Side-chain substitutions in a minibinder against a DUF2004 protein

The starting design is a helical minibinder of 76 residues, modelled against a DUF2004 domain-containing protein from Bacteroidota. It lies across an acidic helical surface of the target and a neighboring strand. All structures and outcomes here are computed predictions, and none comes from an assay.

Target sequence, possibly one domain of the protein: MTIKHFEEIDLNNLSDYYSKEIKLNGNTVNVDLNFDSATLTESDVNNLNNVFNLLQDLLKNSLTWIQQDLRTGVDVQEYINFHLEDFFEEEPEEILVGTDKSLSNQDRFLQTLHVSRIGIYPSTKDNYVVMDYMTNEDLSNYILVINVKSDLNLNYITIES

Starting binder: MDENFRENRDKVLQMLEDRGMEDFFEYYLKQQAKEMGKDYEDLTDEEYEELLDEYTYSIYNRHKEHLKEEYGLEDL

This is the structural model for those sequences.
């Protein structure tokens, strides 16, 4: 039994950490596996492969969760409004380059977001997959973090730098 | 603010520092000062401390279950 995208891993002698870049929708994404045990069960491997088999659905759902939080939550609003109203207050067009000018600036900012990292933590219950969204990395180091449960439902959204 | 927040306030403050949230807190201060009709530079020390407690309390309430595991928050 092997882990999709990480077929080279010796499942009988795991390291703590494995990382590689994969292409997702034309973007280069760093994917990492974070283990706290030297072995995995067959169920653990199946759950890992389920993440990879449903990765496009997860990407789509995470954008939906971001959009919902922008409308009804706090964390995405804080992330976007910080960038537009404080960090780039004097020239918001700088970070909105290439976006659809017919949209509000918040919706234009959503168009700049992309996943830069997907971390998988097979031994955790609630933060099984951690997706780091970023805007233009040349302009901002702040990340929007999407924490996903092992059933691939949203746990919570937060901000880090 | 409730007793659970007071017992865990320093842990939430440590989380804010660890996550590099200082710039977002400064933005929060600017927005709150604007609602008061003043520049954030004109906030008194008492207003600053109250706003810091409100900001940390908001994060505590939204994320406390997740912070329990990472920062060892106590549930009284």
């Amino acid at each position: 039994m092997t882990i999709k995208h990480f077929e080279e891993i010796d499942l009988n002698n795991l390291s703590d950490y494995y990382s590689k870049e994969i292409k997702l929708n034309g973007n280069t994404v760093n994917v990492d596996l974070n283990f706290d045990s030297a072995t995995l069960t067959e169920s653990d491997v199946n759950n890992l492969n389920n993440v990879f088999n449903l990765l496009q659905d997860l990407l789509k759902n995470s954008l939906t969760w971001i959009q919902q939080d922008l409308r009804t939550g706090v964390d995405v609003q804080e992330y976007i409004n910080f960038h537009l109203e404080d960090f780039f207050e004097e020239e918001p067009e700088e970070i909105l380059v290439g976006t659809d000018k017919s949209l509000s600036n918040q919706d234009r900012f959503l168009q700049t977001l992309h996943v830069s990292r997907i971390g998988i933590y097979p031994s955790t219950k609630d933060n099984y997959v951690v997706m780091d969204y970023m805007t233009n990395e040349d302009l901002s180091n702040y990340i929007l973090v999407i924490n996903v449960k092992s059933d691939l439902n949203l746990n919570y959204i937060t901000i880090e730098s | 603010m409730d007793e659970n927040f007071r017992e865990n306030r320093d842990k939430v403050l440590q989380m804010l520092e660890d996550r590099g949230m200082e710039d977002f807190f400064e933005y929060y201060l600017k927005q709150q000062a604007k609602e008061m009709g003043k520049d954030y530079e004109d906030l008194t020390d008492e207003e600053y401390e109250e706003l810091l407690d409100e900001y940390t309390y908001s994060i505590y309430n939204r994320h406390k279950e997740h912070l329990k595991e990472e920062y060892g928050l106590e549930d009284l």

Arg19, on the binder's first helix, meets target Thr158, Glu160 and Ser161. On the second helix, Phe24 nestles among target Glu78, Tyr79, Phe82, Tyr142 and Ile159, with Asp23, Tyr27 and Lys30 making polar contacts nearby. On the third, Tyr55, Arg62 and His63 engage target Glu78 and Asp75, while His66 rests on target Asn155 and Tyr156. Throughout, residues numbered 70 or below are the binder's, and higher numbers are the target's.

The first variant has phenylalanine in place of Tyr27, arginine in place of Lys30 and leucine in place of Arg62. Per the model, it probably impairs recognition severely. No reliable pose emerges. Phenylalanine lacks the hydroxyl for Tyr27's hydrogen bond to target Glu85, and leucine cannot replace Arg62's salt bridge to Asp75. Either could matter, although arginine at 30 retains the charge that paired with Asp86.

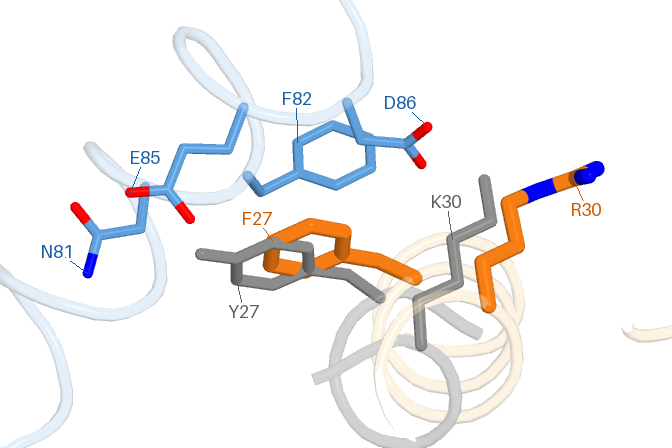
Phenylalanine in place of Tyr27 and arginine in place of Lys30 near target Asn81, Phe82, Glu85 and Asp86, with old side chains gray, new ones orange and target residues blue. Only one of the repeated predictions is pictured each time, with dashes for its possible hydrogen bonds; the discussion ignores those that don't recur across predictions.

A binder with lysine in place of Arg19 and threonine in place of Tyr27 is a weaker predicted hit than the starting design. The pose shifts: Lys19 leaves the strand for target Val74 and Asp75, and the small threonine touches only Phe82 and Asp86, giving up Asn81 and Glu85. Asp23 and Phe24 lose contacts too, so Lys19's new salt bridge to Asp75 seems poor compensation.

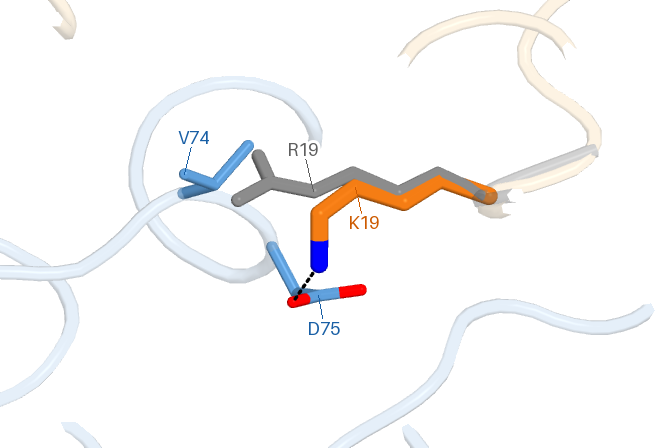
Lysine in place of Arg19 near target Val74 and Asp75, with the old binder laid onto the new pose.

Arginine in place of both Met21, on the second helix, and His66 is predicted to disfavor binding. Arg21 gains a salt bridge to target Glu78, and Arg66 hydrogen-bonds to Tyr156 instead of Asn155. Meanwhile Arg19 pairs with Glu160 but loses hydrogen bonds to Thr158 and Ser161. Extra positive charge evidently does not guarantee a gain, even on an acidic surface.

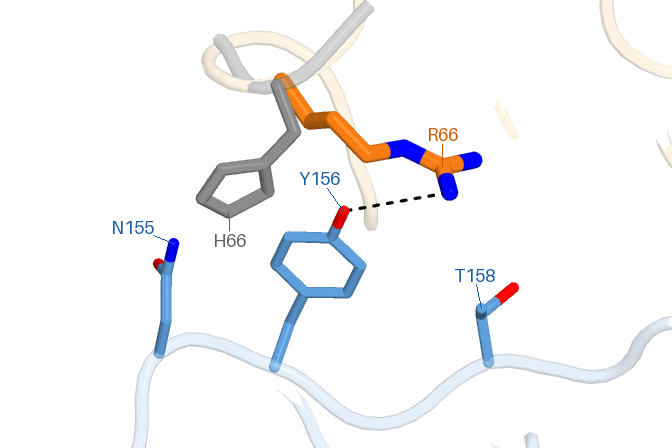
Arginine in place of His66 beside target Asn155, Tyr156 and Thr158.

According to the model, phenylalanine in place of Tyr27 with isoleucine in place of Arg62 probably impairs recognition. Both new side chains keep the old packing, but the hydrogen bond to target Glu85 and the salt bridge to Asp75 disappear. This suggests that at least one of those polar links contributes something that shape alone cannot.

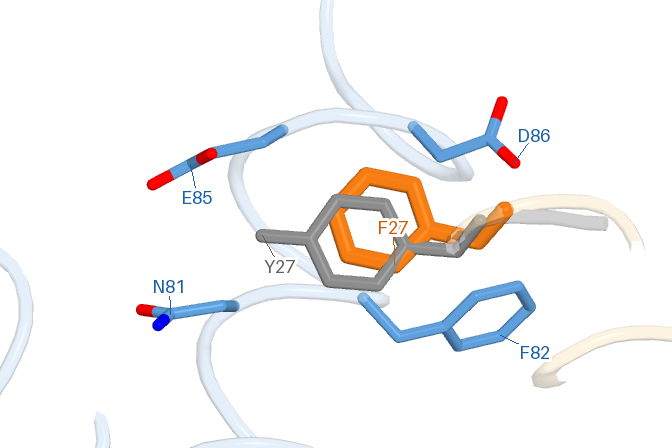
Phenylalanine in place of Tyr27 beside target Asn81, Phe82, Glu85 and Asp86.

With leucine in place of Arg19 and valine in place of His66, the binder is a stronger predicted hit. Leu19 gives up the hydrogen bond to target Thr158 but still lies against Glu160 and bonds to Ser161 through its backbone. Val66 leaves Asn155 and stays on Tyr156, while binder Glu70 gains a hydrogen bond to Asn127. Compact nonpolar groups may suit this stretch of strand, though the pair shares the credit. Both carry forward in the best design so far.

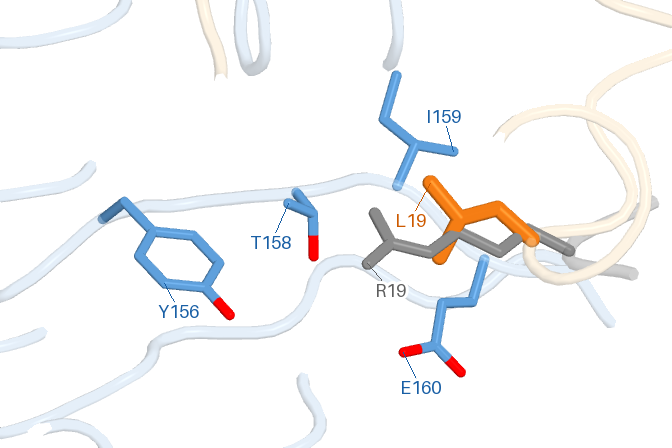
Leucine in place of Arg19 near target Tyr156, Thr158, Ile159 and Glu160.

Lysine in place of Gln31, tyrosine in place of His63 and isoleucine in place of Val66 together have a neutral influence on predicted binding. Tyr63 keeps the hydrogen bond to target Asp75 and adds one to the Ile159 backbone, and both it and Ile66 reach Thr158. Position 31, on the second helix, only grazes Glu85 either way. Lost contacts from Met21 to Ile159 and Glu70 to Asn127 may offset the gains, and the substitutions are not kept.

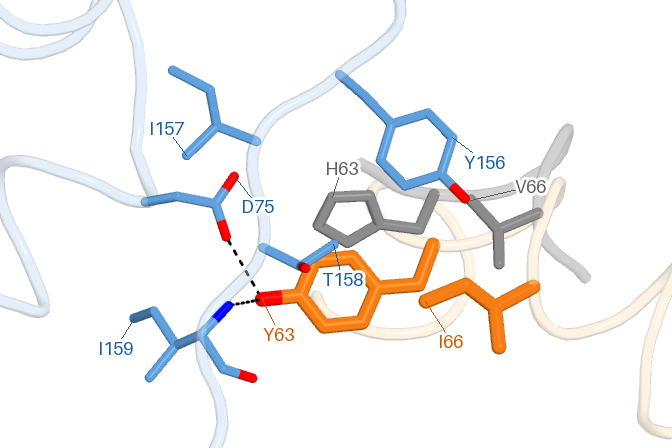
Tyrosine in place of His63 and isoleucine in place of Val66 near target Asp75, Tyr156, Ile157, Thr158 and Ile159.

Valine in place of Gly20, tryptophan in place of Phe24 and phenylalanine in place of Tyr55 probably impair recognition sharply, per the model. The complex is too uncertain to read. Valine could strain the loop where Gly20's backbone bonds to target Ser161, tryptophan could crowd Phe24's pocket, and Phe55 lacks the hydroxyl that reached Glu78.

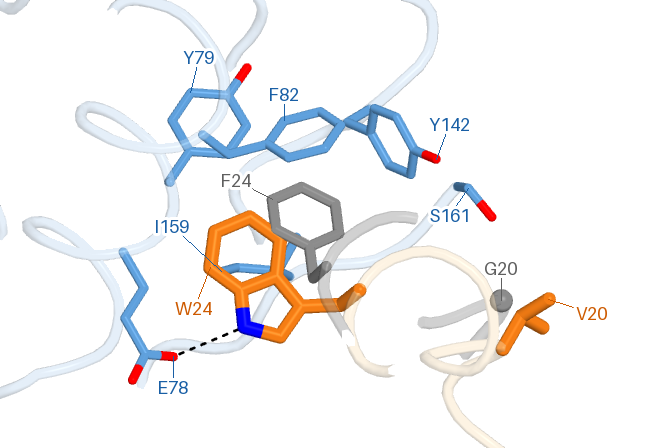
Valine in place of Gly20 and tryptophan in place of Phe24 near target Glu78, Tyr79, Phe82, Tyr142, Ile159 and Ser161.

A binder with threonine in place of His63 and methionine in place of Val66 is a far weaker predicted hit than the best design so far. It has no dependable pose. Threonine may be too short to reach target Asp75, and flexible methionine may sit less well on Tyr156 than valine does.

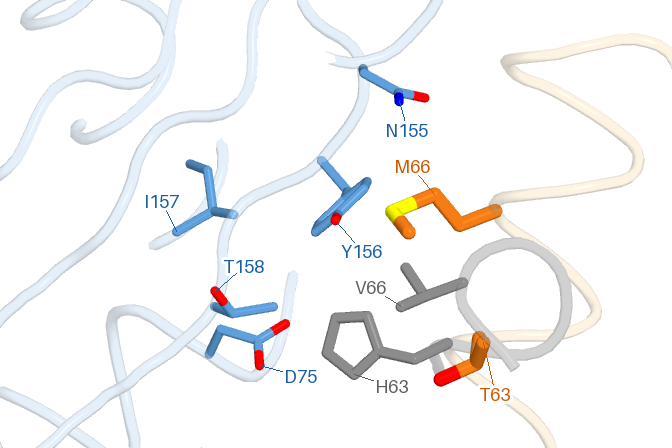
Threonine in place of His63 and methionine in place of Val66, laid onto the earlier design's pose near target Asp75, Asn155, Tyr156, Ile157 and Thr158.

Isoleucine in place of Met21 with glutamate in place of Arg62 strongly disfavors binding in the prediction. Ile21 still touches target Ile159 and adds Glu160. However, Arg62 bridged both Asp75 and Glu78 in the best design so far, whereas Glu62 puts a negative charge beside Asp75, and His63 loses its bond to that residue. Charge reversal is the likelier cause.

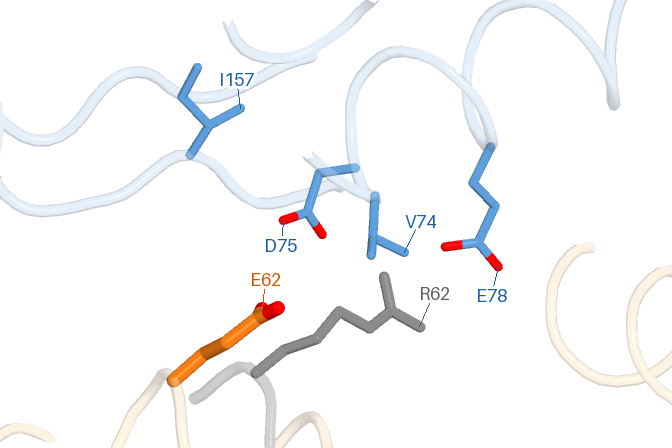
Glutamate in place of Arg62 near target Val74, Asp75, Glu78 and Ile157.

Per the model, lysine in place of Met21, asparagine in place of Lys30 and aspartate in place of Glu69 probably leave recognition intact. Lys21 stays on target Ile159 and pairs with Glu78, while Arg62 loses Glu78 and His63 loses Asp75. On the third helix, Asp69 remains near the like-charged Asp126. Asn30 drops the salt bridge to Asp86, which therefore looks dispensable in this combination. None of these is kept.

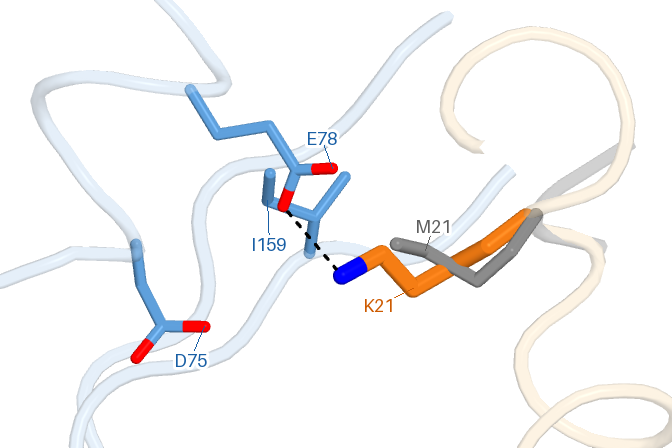
Lysine in place of Met21 near target Asp75, Glu78 and Ile159.

With proline in place of Leu19 and tyrosine in place of Glu69, the binder is a much weaker predicted hit. Position 19 loses both target Glu160 and its backbone bond to Ser161, plausibly because proline has no amide hydrogen and distorts helices. Tyr69 merely brushes Asn127, and although it removes a charge near Asp126, binder Glu65 and Glu70 now approach acidic target residues.

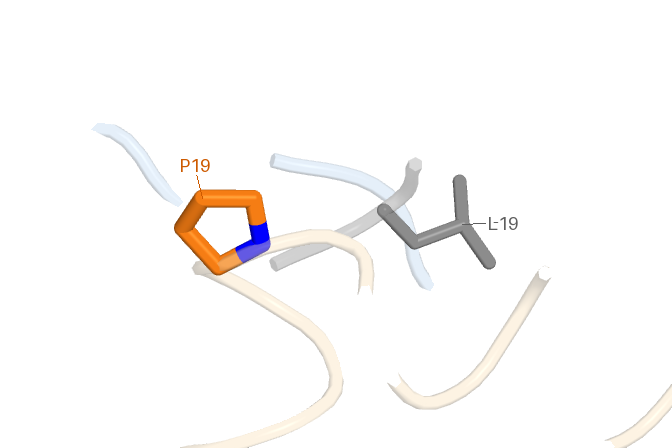
Proline in place of Leu19, with the old binder laid onto the new pose and no target residue close enough to draw.

Phenylalanine in place of Met21 with glutamine in place of Tyr27 is expected to disfavor binding heavily. The model finds no convincing placement. A rigid ring may fit poorly against target Ile159, while glutamine, though able to hydrogen-bond, lacks the flat surface that tyrosine spreads over Asn81, Phe82, Glu85 and Asp86.

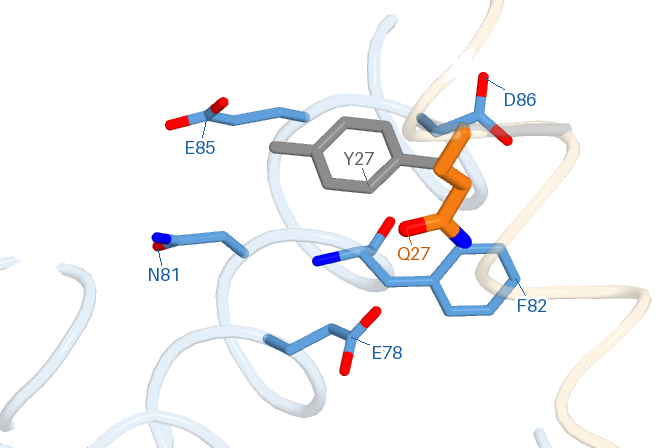
Glutamine in place of Tyr27, laid onto the earlier design's pose near target Glu78, Asn81, Phe82, Glu85 and Asp86.

In the model, isoleucine in place of Asp23 with arginine in place of Lys30 probably impairs recognition. Arg30 preserves the salt bridge to target Asp86. Ile23 still lies against Phe82 and Tyr142 but cannot hydrogen-bond to the tyrosine, and Met21 slips off Ile159. The missing hydrogen bond is a plausible cause, so aromatic neighbors need not call for a nonpolar partner.

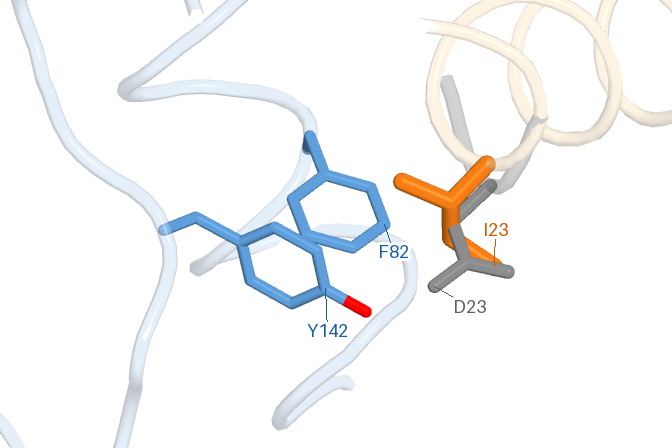
Isoleucine in place of Asp23 beside target Phe82 and Tyr142.

A binder with histidine in place of Phe24, arginine in place of Lys30 and glutamine in place of Glu69 is a far weaker predicted hit. Its pose is unresolved. Histidine is the natural suspect, since it offers a smaller, polar ring to the largely hydrophobic pocket of target Tyr79, Phe82, Tyr142 and Ile159, but the other substitutions cannot be excluded.

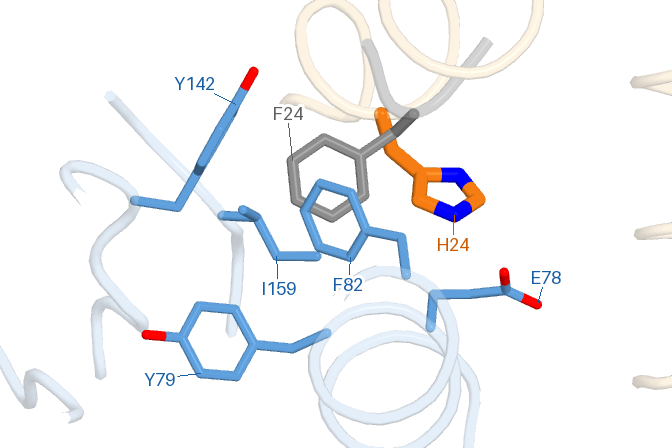
Histidine in place of Phe24 near target Glu78, Tyr79, Phe82, Tyr142 and Ile159.

Leucine in place of Phe24 with tyrosine in place of His63 disfavors predicted binding. Leu24 keeps most of the pocket contacts but no longer reaches target Tyr79, and Met21 loses Ile159. Tyr63 again bonds to Asp75 and the Ile159 backbone. Since that tyrosine was tolerated earlier, an underfilled pocket is the more likely explanation.

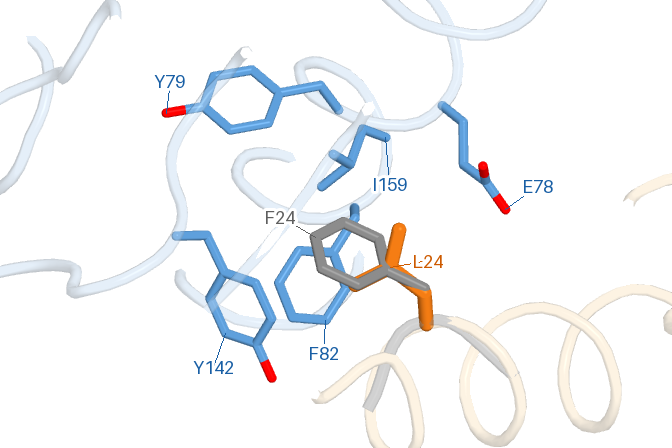
Leucine in place of Phe24 near target Glu78, Tyr79, Phe82, Tyr142 and Ile159.

Per the model, histidine in place of Lys30 with leucine in place of Arg62 probably impairs recognition greatly. No trustworthy pose remains. Mostly neutral histidine is a poor partner for target Asp86, and leucine cannot pair with Asp75 or Glu78. Because one variant tolerated losing Lys30, suspicion falls mainly on position 62.

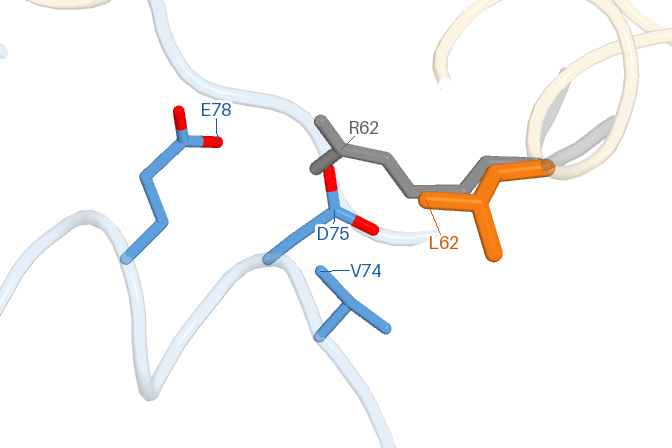
Leucine in place of Arg62, laid onto the earlier design's pose near target Val74, Asp75 and Glu78.

With lysine in place of Gln31 and glutamine in place of Glu65, on the third helix, the binder is a stronger predicted hit. Neither new residue touches the target consistently, and the only added contact is from Glu69 to target Asp126, so contacts do not explain the result. Both substitutions make the binder less negative, which may suit the acidic target at a distance. This becomes the best design so far.

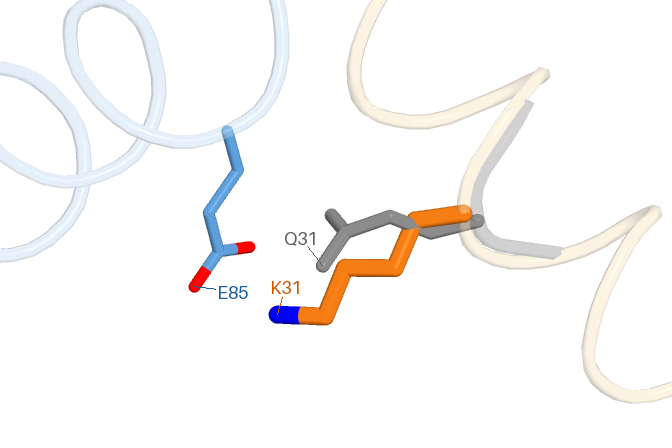
Lysine in place of Gln31 near target Glu85.

Leucine in place of both Met21 and Ile59, with tyrosine in place of His63, is predicted to favor binding. Leu21 keeps the contact with target Ile159, while position 59, on the third helix, stays clear of the target. Tyr63 holds Asp75 and Thr158 and adds its bond to the Ile159 backbone. Gln65 settles on Tyr156, and Glu69 bonds to Asn127. Both earlier Tyr63 variants lost the contact between position 21 and Ile159, so leucine may accommodate the tyrosine better than methionine does. All three are kept.

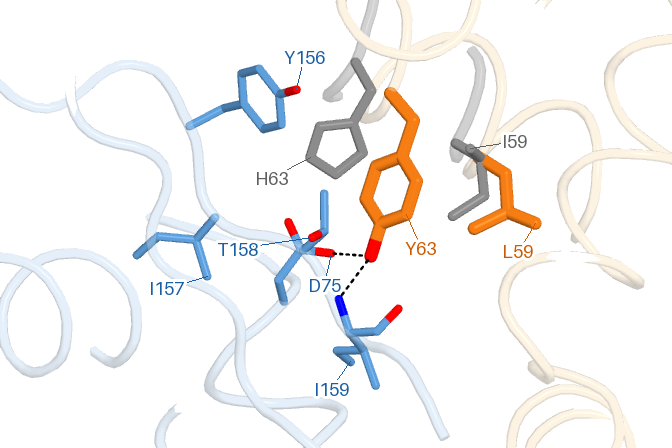
Tyrosine in place of His63 and leucine in place of Ile59 near target Asp75, Tyr156, Ile157, Thr158 and Ile159.

That variant is the best overall, with a confidently modelled interface and far better predicted binding than the start. It carries Leu19, Leu21, Lys31, Leu59, Tyr63, Gln65 and Val66.

Final binder: MDENFRENRDKVLQMLEDLGLEDFFEYYLKKQAKEMGKDYEDLTDEEYEELLDEYTYSLYNRYKQVLKEEYGLEDL

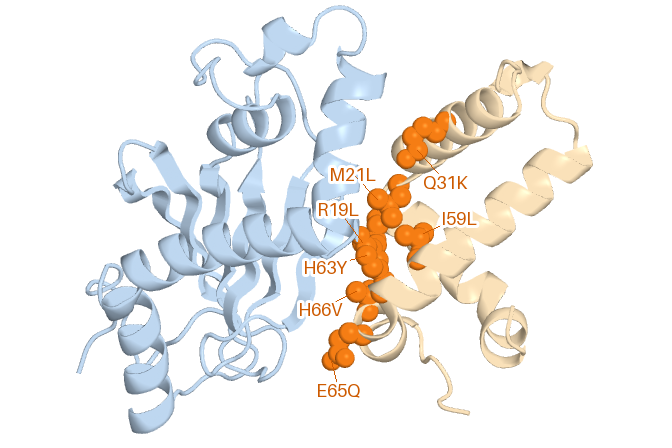
The final complex, with the target pale blue, the binder pale orange and side chains that differ from the start as orange spheres.

Against the target's helical face, the predictions favor Phe24 filling the aromatic pocket, Tyr27 covering Phe82 and bonding to Glu85, and Arg62 bridging Asp75 and Glu78. Asp23 and Tyr55 supply hydrogen bonds to target Tyr142 and Glu78, while Lys30's salt bridge appears more negotiable. Along the strand, they favor modest nonpolar side chains at 19, 21 and 66, an intact backbone at 19 and 20 for target Ser161, and, alongside Leu21, a tyrosine at 63 linking Asp75 to Ile159. Less negative charge at the periphery may also help.

The predictions argue against resizing Phe24, stripping the polar groups from 23 or 27, removing or reversing the charge at 62, and placing proline at 19. Because every variant combines substitutions, each of these preferences remains an inference.